Designing a nanobody against CutA

The target is the bacterial divalent-cation tolerance protein CutA: MDPLIVFCNFPDAASASTAAEAVVAAQLAACVNILPESSSVYRWEGKVVREREVPVLIKTTSDRYTALEARLRELNPAQVPEIIAVPVWSGLPAYLQWLAGSTRPVEKP

The starting nanobody, numbered sequentially along its chain, is: EVQLVESGGGVVQPGGSLRLSCVASRIRIGTSVMAWYRQTPGNQRDWLATIYPGGYLKYADSVKGRFTVSRDNAKNTVYLQMNSLRPEDTALYYCRDVTYDYWGQGTLVTVSS

In silico complex, binder last:
């Protein structure tokens, strides 16, 4: 399993906070950084639009990505939410070990 | 323990209306993603509508314009207002806390002439 950073934008801080807590509690992510509100500029249905969004940085592992993506789609109100991942090329070994340990699947009772 | 209790189901004629309620305990619905689903025998649960903490709403195409999801945070209750009901809306209706994956036991809606 490889460490990932997943980028995702939410339309508001309440949705971002709720999603962050959910995915960390489910051990789909080790950590979620909720960033200050930003401006996003993009083309949608033939128009250039500007929106205020709350970006999040999600630290997870490759074996959890598909389940994480599915949950983010449920928790994000956007029709087509931004969910993209990049590999962590290098990091502090103790941190990467903690990240891997924090994303193990939860056993059901 | 967390409980979600649906109510308001019943028998109604085509074209009629019902309002379903989902009362939650030991969670705050205002900070959670809450949704309604329905299920007919032998089929998977179908997603119908979602209400988000920021107030955003989503609806399945099959119910858009006929069903409205809302909530009352003071009563810790989520509602589904169902108008213009059709026989194909006959199902067991479930409330779900999507954030933590809790489900209610369901309330039965029967639409028949």
């Amino acid at each position: 399993m490889d460490p990932l950073i997943v980028f995702c934008n939410f339309p508001d801080a309440a949705s971002a906070s709720t999603a962050a807590e959910a995915v960390v509690a489910a051990q789909l992510a080790a950590c979620v950084n909720i960033l200050p509100e930003s401006s996003s500029v993009y083309r949608w249905e033939g128009k250039v639009v500007r929106e205020r969004e709350v970006p999040v940085l999600i630290k997870t592992t490759s074996d959890r990505y598909t389940a994480l993506e599915a949950r983010l789609r449920e928790l994000n109100p956007a029709q087509v939410p931004e969910i993209i991942a990049v590999p962590v090329w290098s990091g502090l070994p103790a941190y990467l070990q903690w990240l891997a340990g924090s994303t193990r699947p939860v056993e059901k009772p | 323990e967390v409980q979600l209790v649906e109510s308001g189901g019943g028998v109604v004629q085509p074209g009629g209306s019902l309002r379903l309620s989902c009362v939650a305990s030991r969670i705050r619905i205002g900070t959670s993603v809450m949704a309604w689903y329905r299920q007919t025998p032998g089929n998977q649960r179908d997603w119908l509508a979602t209400i988000y903490p920021g107030g955003y709403l989503k609806y399945a195409d099959s119910v858009k314009g006929r069903f409205t999801v809302s909530r009352d945070n003071a009563k810790n209750t989520v509602y589904l207002q169902m108008n213009s009901l059709r026989p194909e809306d006959t199902a067991l209706y479930y409330c779900r806390d999507v954030t933590y994956d809790y489900w209610g036991q369901g309330t039965l809606v029967t639409v028949s002439s």

All structures and binding effects described here are predicted by computation, and none has been measured in a laboratory.

Do Y56M and R96G push the starting nanobody's predicted affinity up or down? Down. In CDR2, Met56 still rests against the target's Pro11 and Pro77, as the tyrosine did. In CDR3, however, glycine gives up Arg96's salt bridge to the target's Glu74. That loss is the likelier cause, even though it also removes a positive charge from beside the target's Arg71.

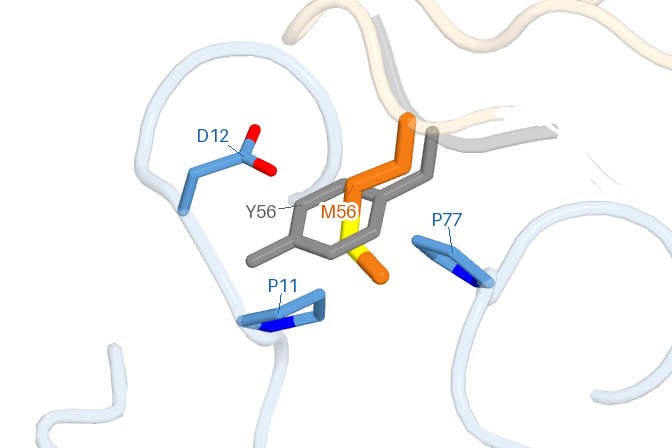
Y56M near the target's Pro11, Asp12 and Pro77, with the old side chain in gray, the new one in orange and target residues in blue. Only one of the repeated predictions is pictured each time, with dashes for its possible hydrogen bonds; the text counts only contacts that most of the models share.

Do Y52E, P53A and Y56N strengthen the nanobody's hold? No, predicted binding gets much weaker, and the nanobody cannot be placed reliably. The original CDR2 residues cover a broad patch of the target: Tyr52 lies along Leu75, Asn76 and Pro77 and hydrogen-bonds to Glu74's backbone, Pro53 meets Ala14 and Thr18, and Tyr56 meets the two prolines. Smaller or more polar replacements probably strip away too much packing.

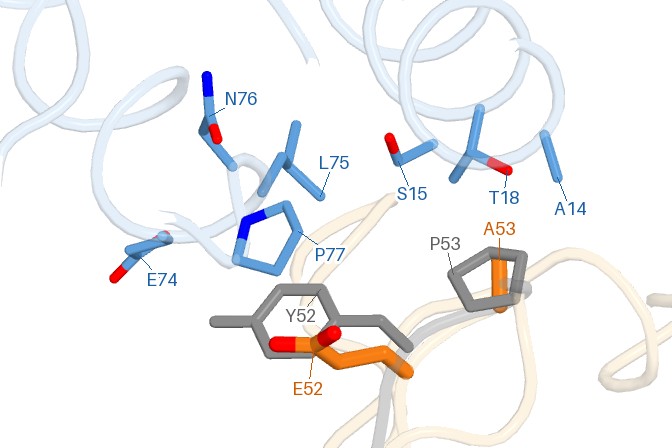
Y52E and P53A beside the target's Ala14, Thr18 and Glu74 through Pro77.

After S32I and R96N, is the nanobody expected to bind more or less avidly? Far less avidly. Ile32 in CDR1 only grazes the target's Thr18, as serine did. Asn96 cannot replace the salt bridge to Glu74, and the nanobody's Val98 loses its contact with that glutamate too, again suggesting that Arg96 matters.

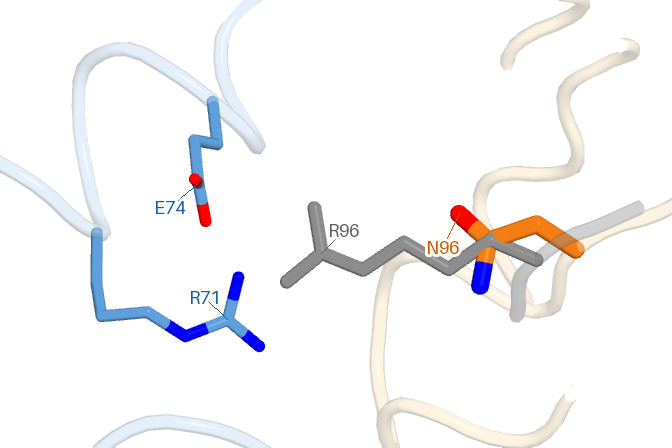
R96N near the target's Arg71 and Glu74.

Which direction does predicted affinity move with V33I and Y52V? Sharply downward, with no dependable binding position. Val33 in CDR1 originally touches the target's Leu75, and isoleucine is only slightly larger. The more drastic change is at 52, where valine has neither tyrosine's broad ring nor its hydroxyl, making it the likelier culprit.

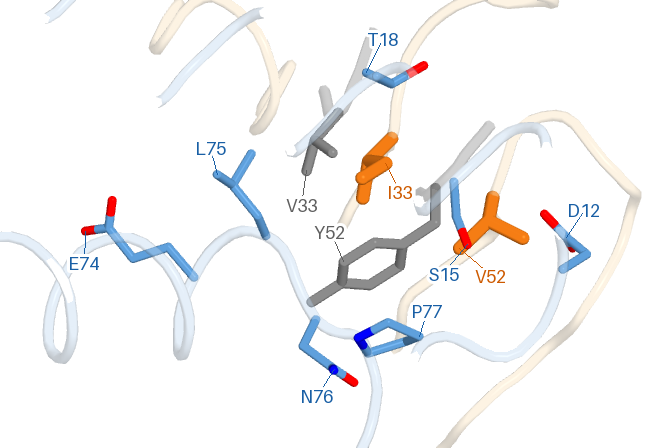
Y52V and V33I near the target's Thr18 and Glu74 through Pro77.

What do I29L, S32I and G54R do to predicted binding? They weaken it. Neither CDR1 replacement makes a lasting contact. Where Gly54 only brushed the target, arginine reaches Ala14 and forms a salt bridge with Asp12. But the nanobody's neighboring Pro53 comes away from Ala14 and Thr18, and its Lys58 loses a hydrogen bond to the target's Pro77, which may outweigh the gain.

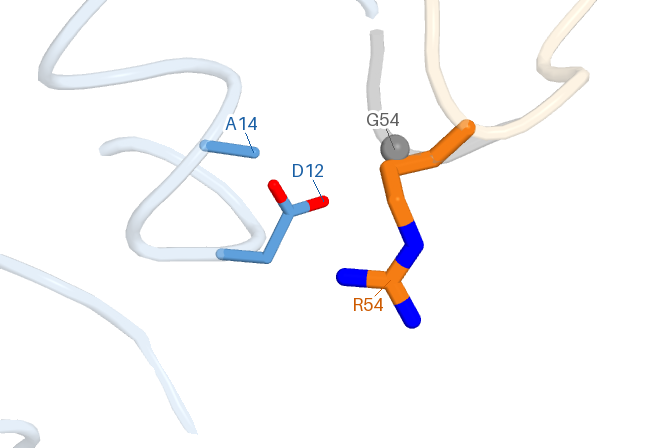
G54R beside the target's Asp12 and Ala14.

Would you expect P53R and V98Y to raise or lower affinity? The prediction is lower. Arg53 hydrogen-bonds to the target's Thr18, and Tyr98 adds packing against Arg71 while keeping its backbone bond there. Meanwhile, the nanobody's Val33 loses touch with Leu75 and its Thr99 with Thr18. The bulkier side chains may disturb the surrounding fit.

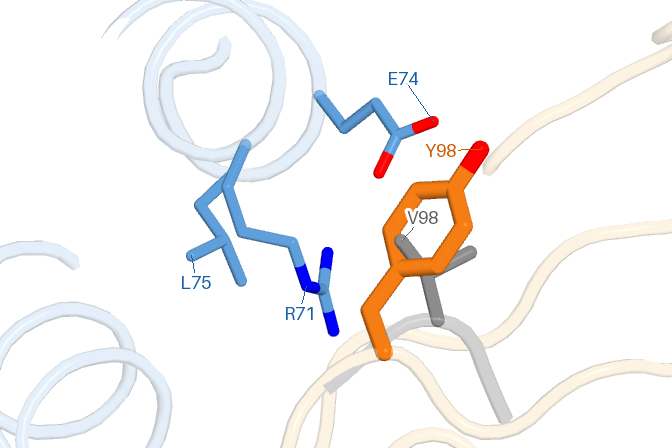
V98Y near the target's Arg71, Glu74 and Leu75.

Do Y52Q, G54R and Y100E tighten the grip on CutA? No, predicted binding falls steeply, and no trustworthy complex emerges. Gly54 and CDR3's Tyr100 had only glancing contacts to lose, whereas glutamine removes the well-seated ring at 52. That loss is a plausible cause, though the new charges could contribute.

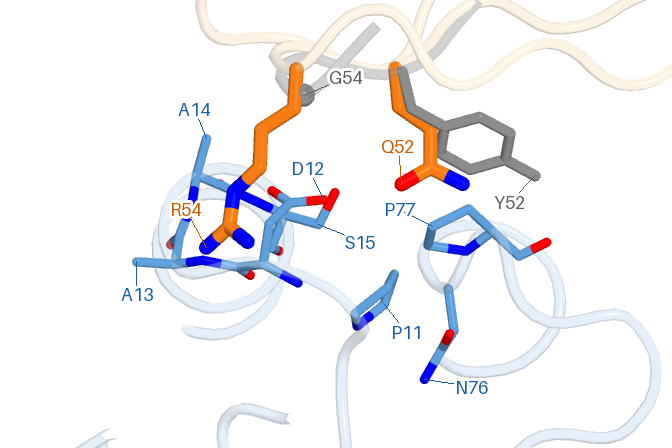
Y52Q and G54R, laid onto the baseline's pose, near the target's Asp12, Ala14, Asn76 and Pro77.

With Y56D, K58S and R96G, does the nanobody bind more or less avidly? Much less, the prediction says, and its placement becomes uncertain. Serine is probably too short to reproduce Lys58's hydrogen bonds to the backbone of the target's Pro77 and Ala78. The ring at 56 and the salt bridge at 96 go too, so the blame cannot be divided.

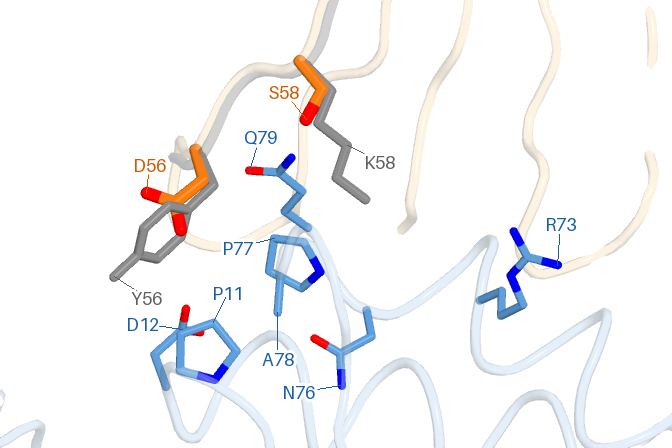
K58S and Y56D, laid onto the baseline's pose, near the target's Pro11, Asp12 and Pro77 through Gln79.

Which way do Y56N and T99V move predicted affinity? Upward, and this design replaces the starting one as the baseline. Asn56 trades contact with the target's Pro11 for a hydrogen bond to Asp12, while staying against Pro77. Val99 in CDR3 keeps the backbone bond to Arg71 but loses threonine's packing against Thr18. A nonpolar side chain may suit the vicinity of the target's Ala22 and Leu75, though no new contact shows this.

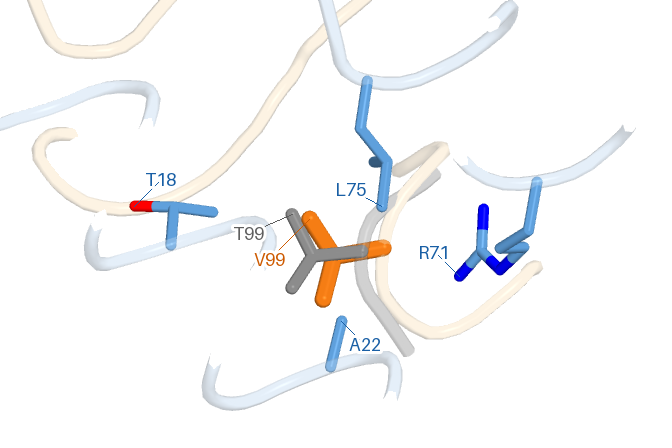
T99V among the target's Thr18, Ala22, Arg71 and Leu75.

What do T31S, Y52W and N56Y do to binding? They weaken it greatly in the prediction. Ser31 preserves CDR1's backbone bond to the target's Thr18. Trp52 exchanges packing against Leu75 for a hydrogen bond to its backbone, and Tyr56 regains Pro11 but drops the bond to Asp12. These modest trades do not explain so large a fall.

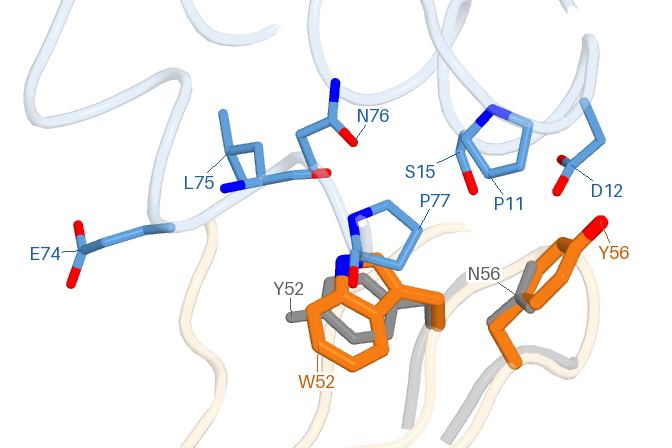
Y52W and N56Y near the target's Pro11, Asp12 and Leu75 through Pro77.

Do V33I, G54K and N56Y push predicted affinity up or down? Up, and all three enter the baseline. Ile33 keeps contact with the target's Leu75, Lys54 settles against the oppositely charged Asp12, and Tyr56 spans Pro11 and Pro77. The nanobody's Thr31 and Pro53 let go of the helix carrying Thr18, while its Tyr52 and Lys58 gain hydrogen bonds to the target's backbone at Arg73, Glu74 and Asn76. A firmer hold on that stretch may account for the improvement.

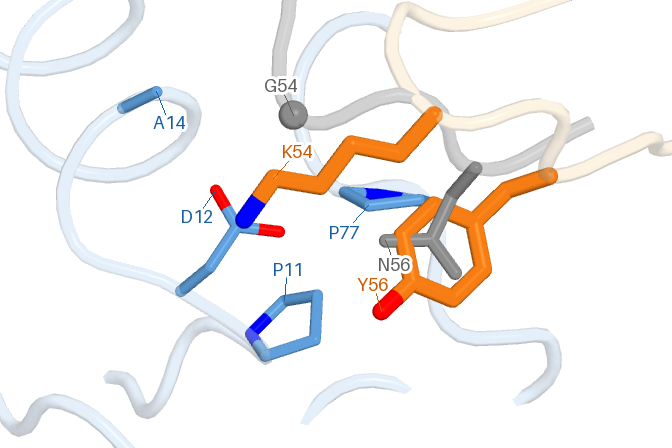
N56Y and G54K near the target's Pro11, Asp12, Ala14 and Pro77.

Do T31S and Y52W strengthen this baseline's hold? Yes, predicted binding improves, and both are carried forward. Position 31 makes no stable contact before or after. Trp52 replaces tyrosine's hydrogen bonds with one to the backbone of the target's Leu75, while still covering Leu75 through Pro77, and the nanobody's Tyr56 now touches and hydrogen-bonds to Asp12. The same pair fared badly before Ile33 and Lys54 were present, so its value appears to depend on its neighbors.

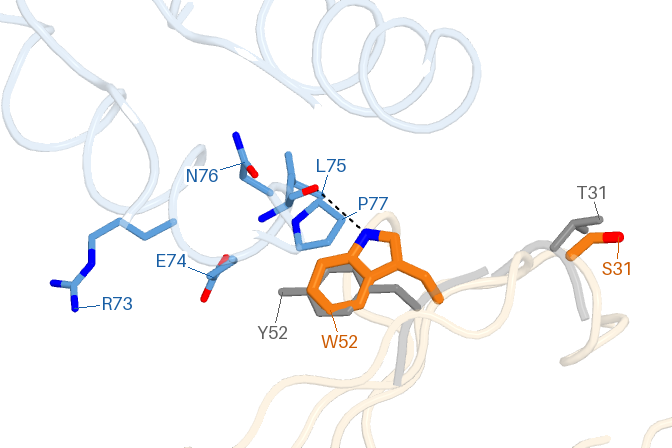
Y52W and T31S, with the target's Arg73 through Pro77.

After I33V and V99T, is predicted binding more or less avid? Less avid. Val33 packs against the target's Leu75 and Thr99 against Thr18, so the immediate contacts actually increase. However, the baseline's salt bridge between the nanobody's Lys54 and the target's Asp12 disappears, which may be the greater cost.

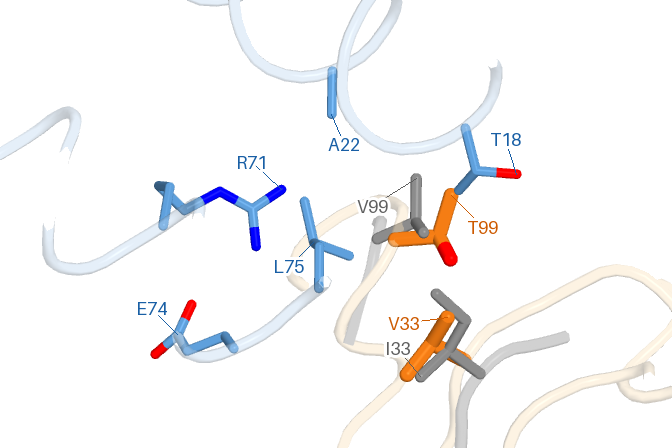
V99T and I33V near the target's Thr18, Arg71 and Leu75.

Where does predicted affinity go with W52Y and K54G? Downward. Tyr52 covers the same target residues as tryptophan and bonds to the backbone of Glu74 and Asn76. Gly54 has no side chain to pair with Asp12, and the nanobody's Tyr56 stops packing against that aspartate. The looser hold there is a likely reason, though the ring change may share responsibility.

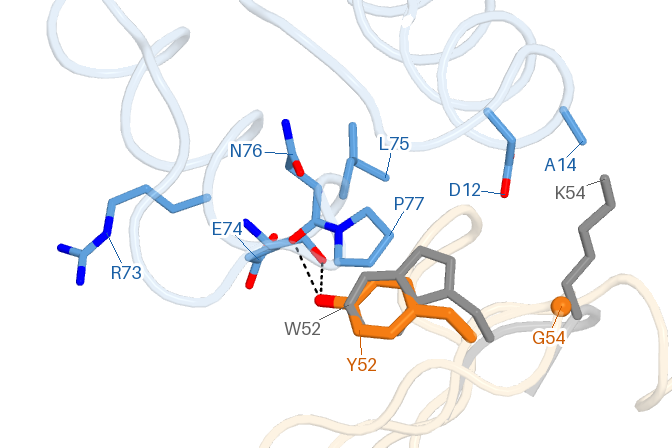
W52Y and K54G near the target's Asp12 and Glu74 through Pro77.

What effect do I33V and V99D have on predicted binding? They weaken it severely, and the nanobody shifts position. Val33 touches the target's Leu75, but Asp99 loses the backbone bond to Arg71 and only skims the surface. Since I33V did less harm when paired with threonine at 99, aspartate seems responsible for the extra damage, perhaps because its charge is poorly accommodated beside Leu75.

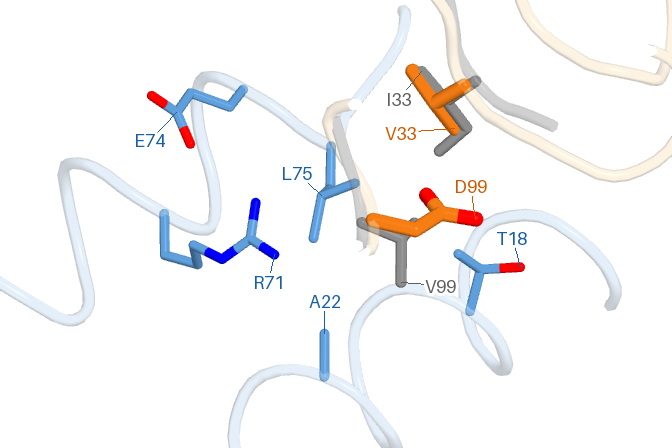
V99D and I33V near the target's Thr18, Ala22, Arg71 and Leu75.

Would you guess that K54I and Y56N send affinity up or down? Down, as modelled. Ile54 touches the target's Asp12 and Pro77 but cannot form a salt bridge. Asn56 bonds to Pro77's backbone while giving up tyrosine's contacts with Pro11 and Asp12. With both polar links to the aspartate gone, the new contacts apparently fall short.

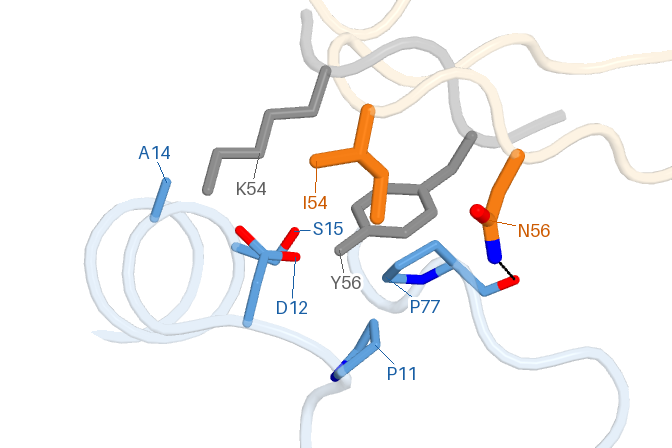
K54I and Y56N near the target's Pro11, Asp12 and Pro77.

Do K58I and V98K strengthen binding? No, it is predicted to be far weaker, with no reliable docking position. In the baseline, Lys58 hydrogen-bonds to the backbone of the target's Arg73, Asn76 and Ala78, which isoleucine's side chain cannot do. Lys98 also brings a positive charge to where valine sat near the target's Arg71. Either could be damaging.

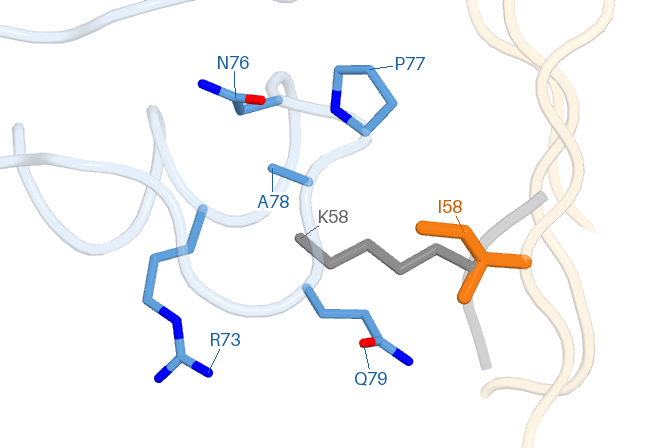
K58I beside the target's Arg73 and Asn76 through Gln79.

The best design overall carries T31S, V33I, Y52W, G54K and T99V. It is predicted to bind far better than the starting nanobody, with a confidently modelled interface, and its sequence is: EVQLVESGGGVVQPGGSLRLSCVASRIRIGSSIMAWYRQTPGNQRDWLATIWPKGYLKYADSVKGRFTVSRDNAKNTVYLQMNSLRPEDTALYYCRDVVYDYWGQGTLVTVSS

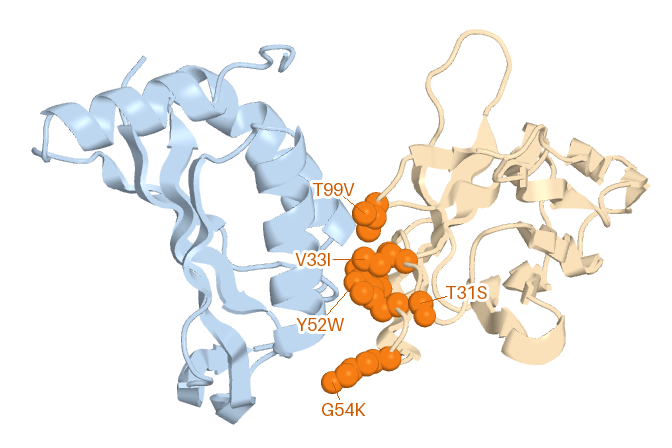
The final complex, with the target in pale blue, the nanobody in pale orange and side chains that differ from the start as orange spheres.

The predictions favor a nanobody whose CDR2 holds both the target's Leu75 to Gln79 stretch and its Pro11 and Asp12. That means a large aromatic residue at 52, lysine at 58 to bond with the target's backbone, and lysine at 54 with tyrosine at 56 to engage Asp12. In CDR3, they favor Arg96 opposite the target's Glu74, and valines at 98 and 99 whose backbones bond to Arg71.

They disfavor nonaromatic residues at 52, losing Lys58 or Arg96, and aspartate at 99. Because every trial combines substitutions, these preferences are inferences, and tryptophan at 52 shows that a residue can belong to a favored design in one setting and a poor one in another.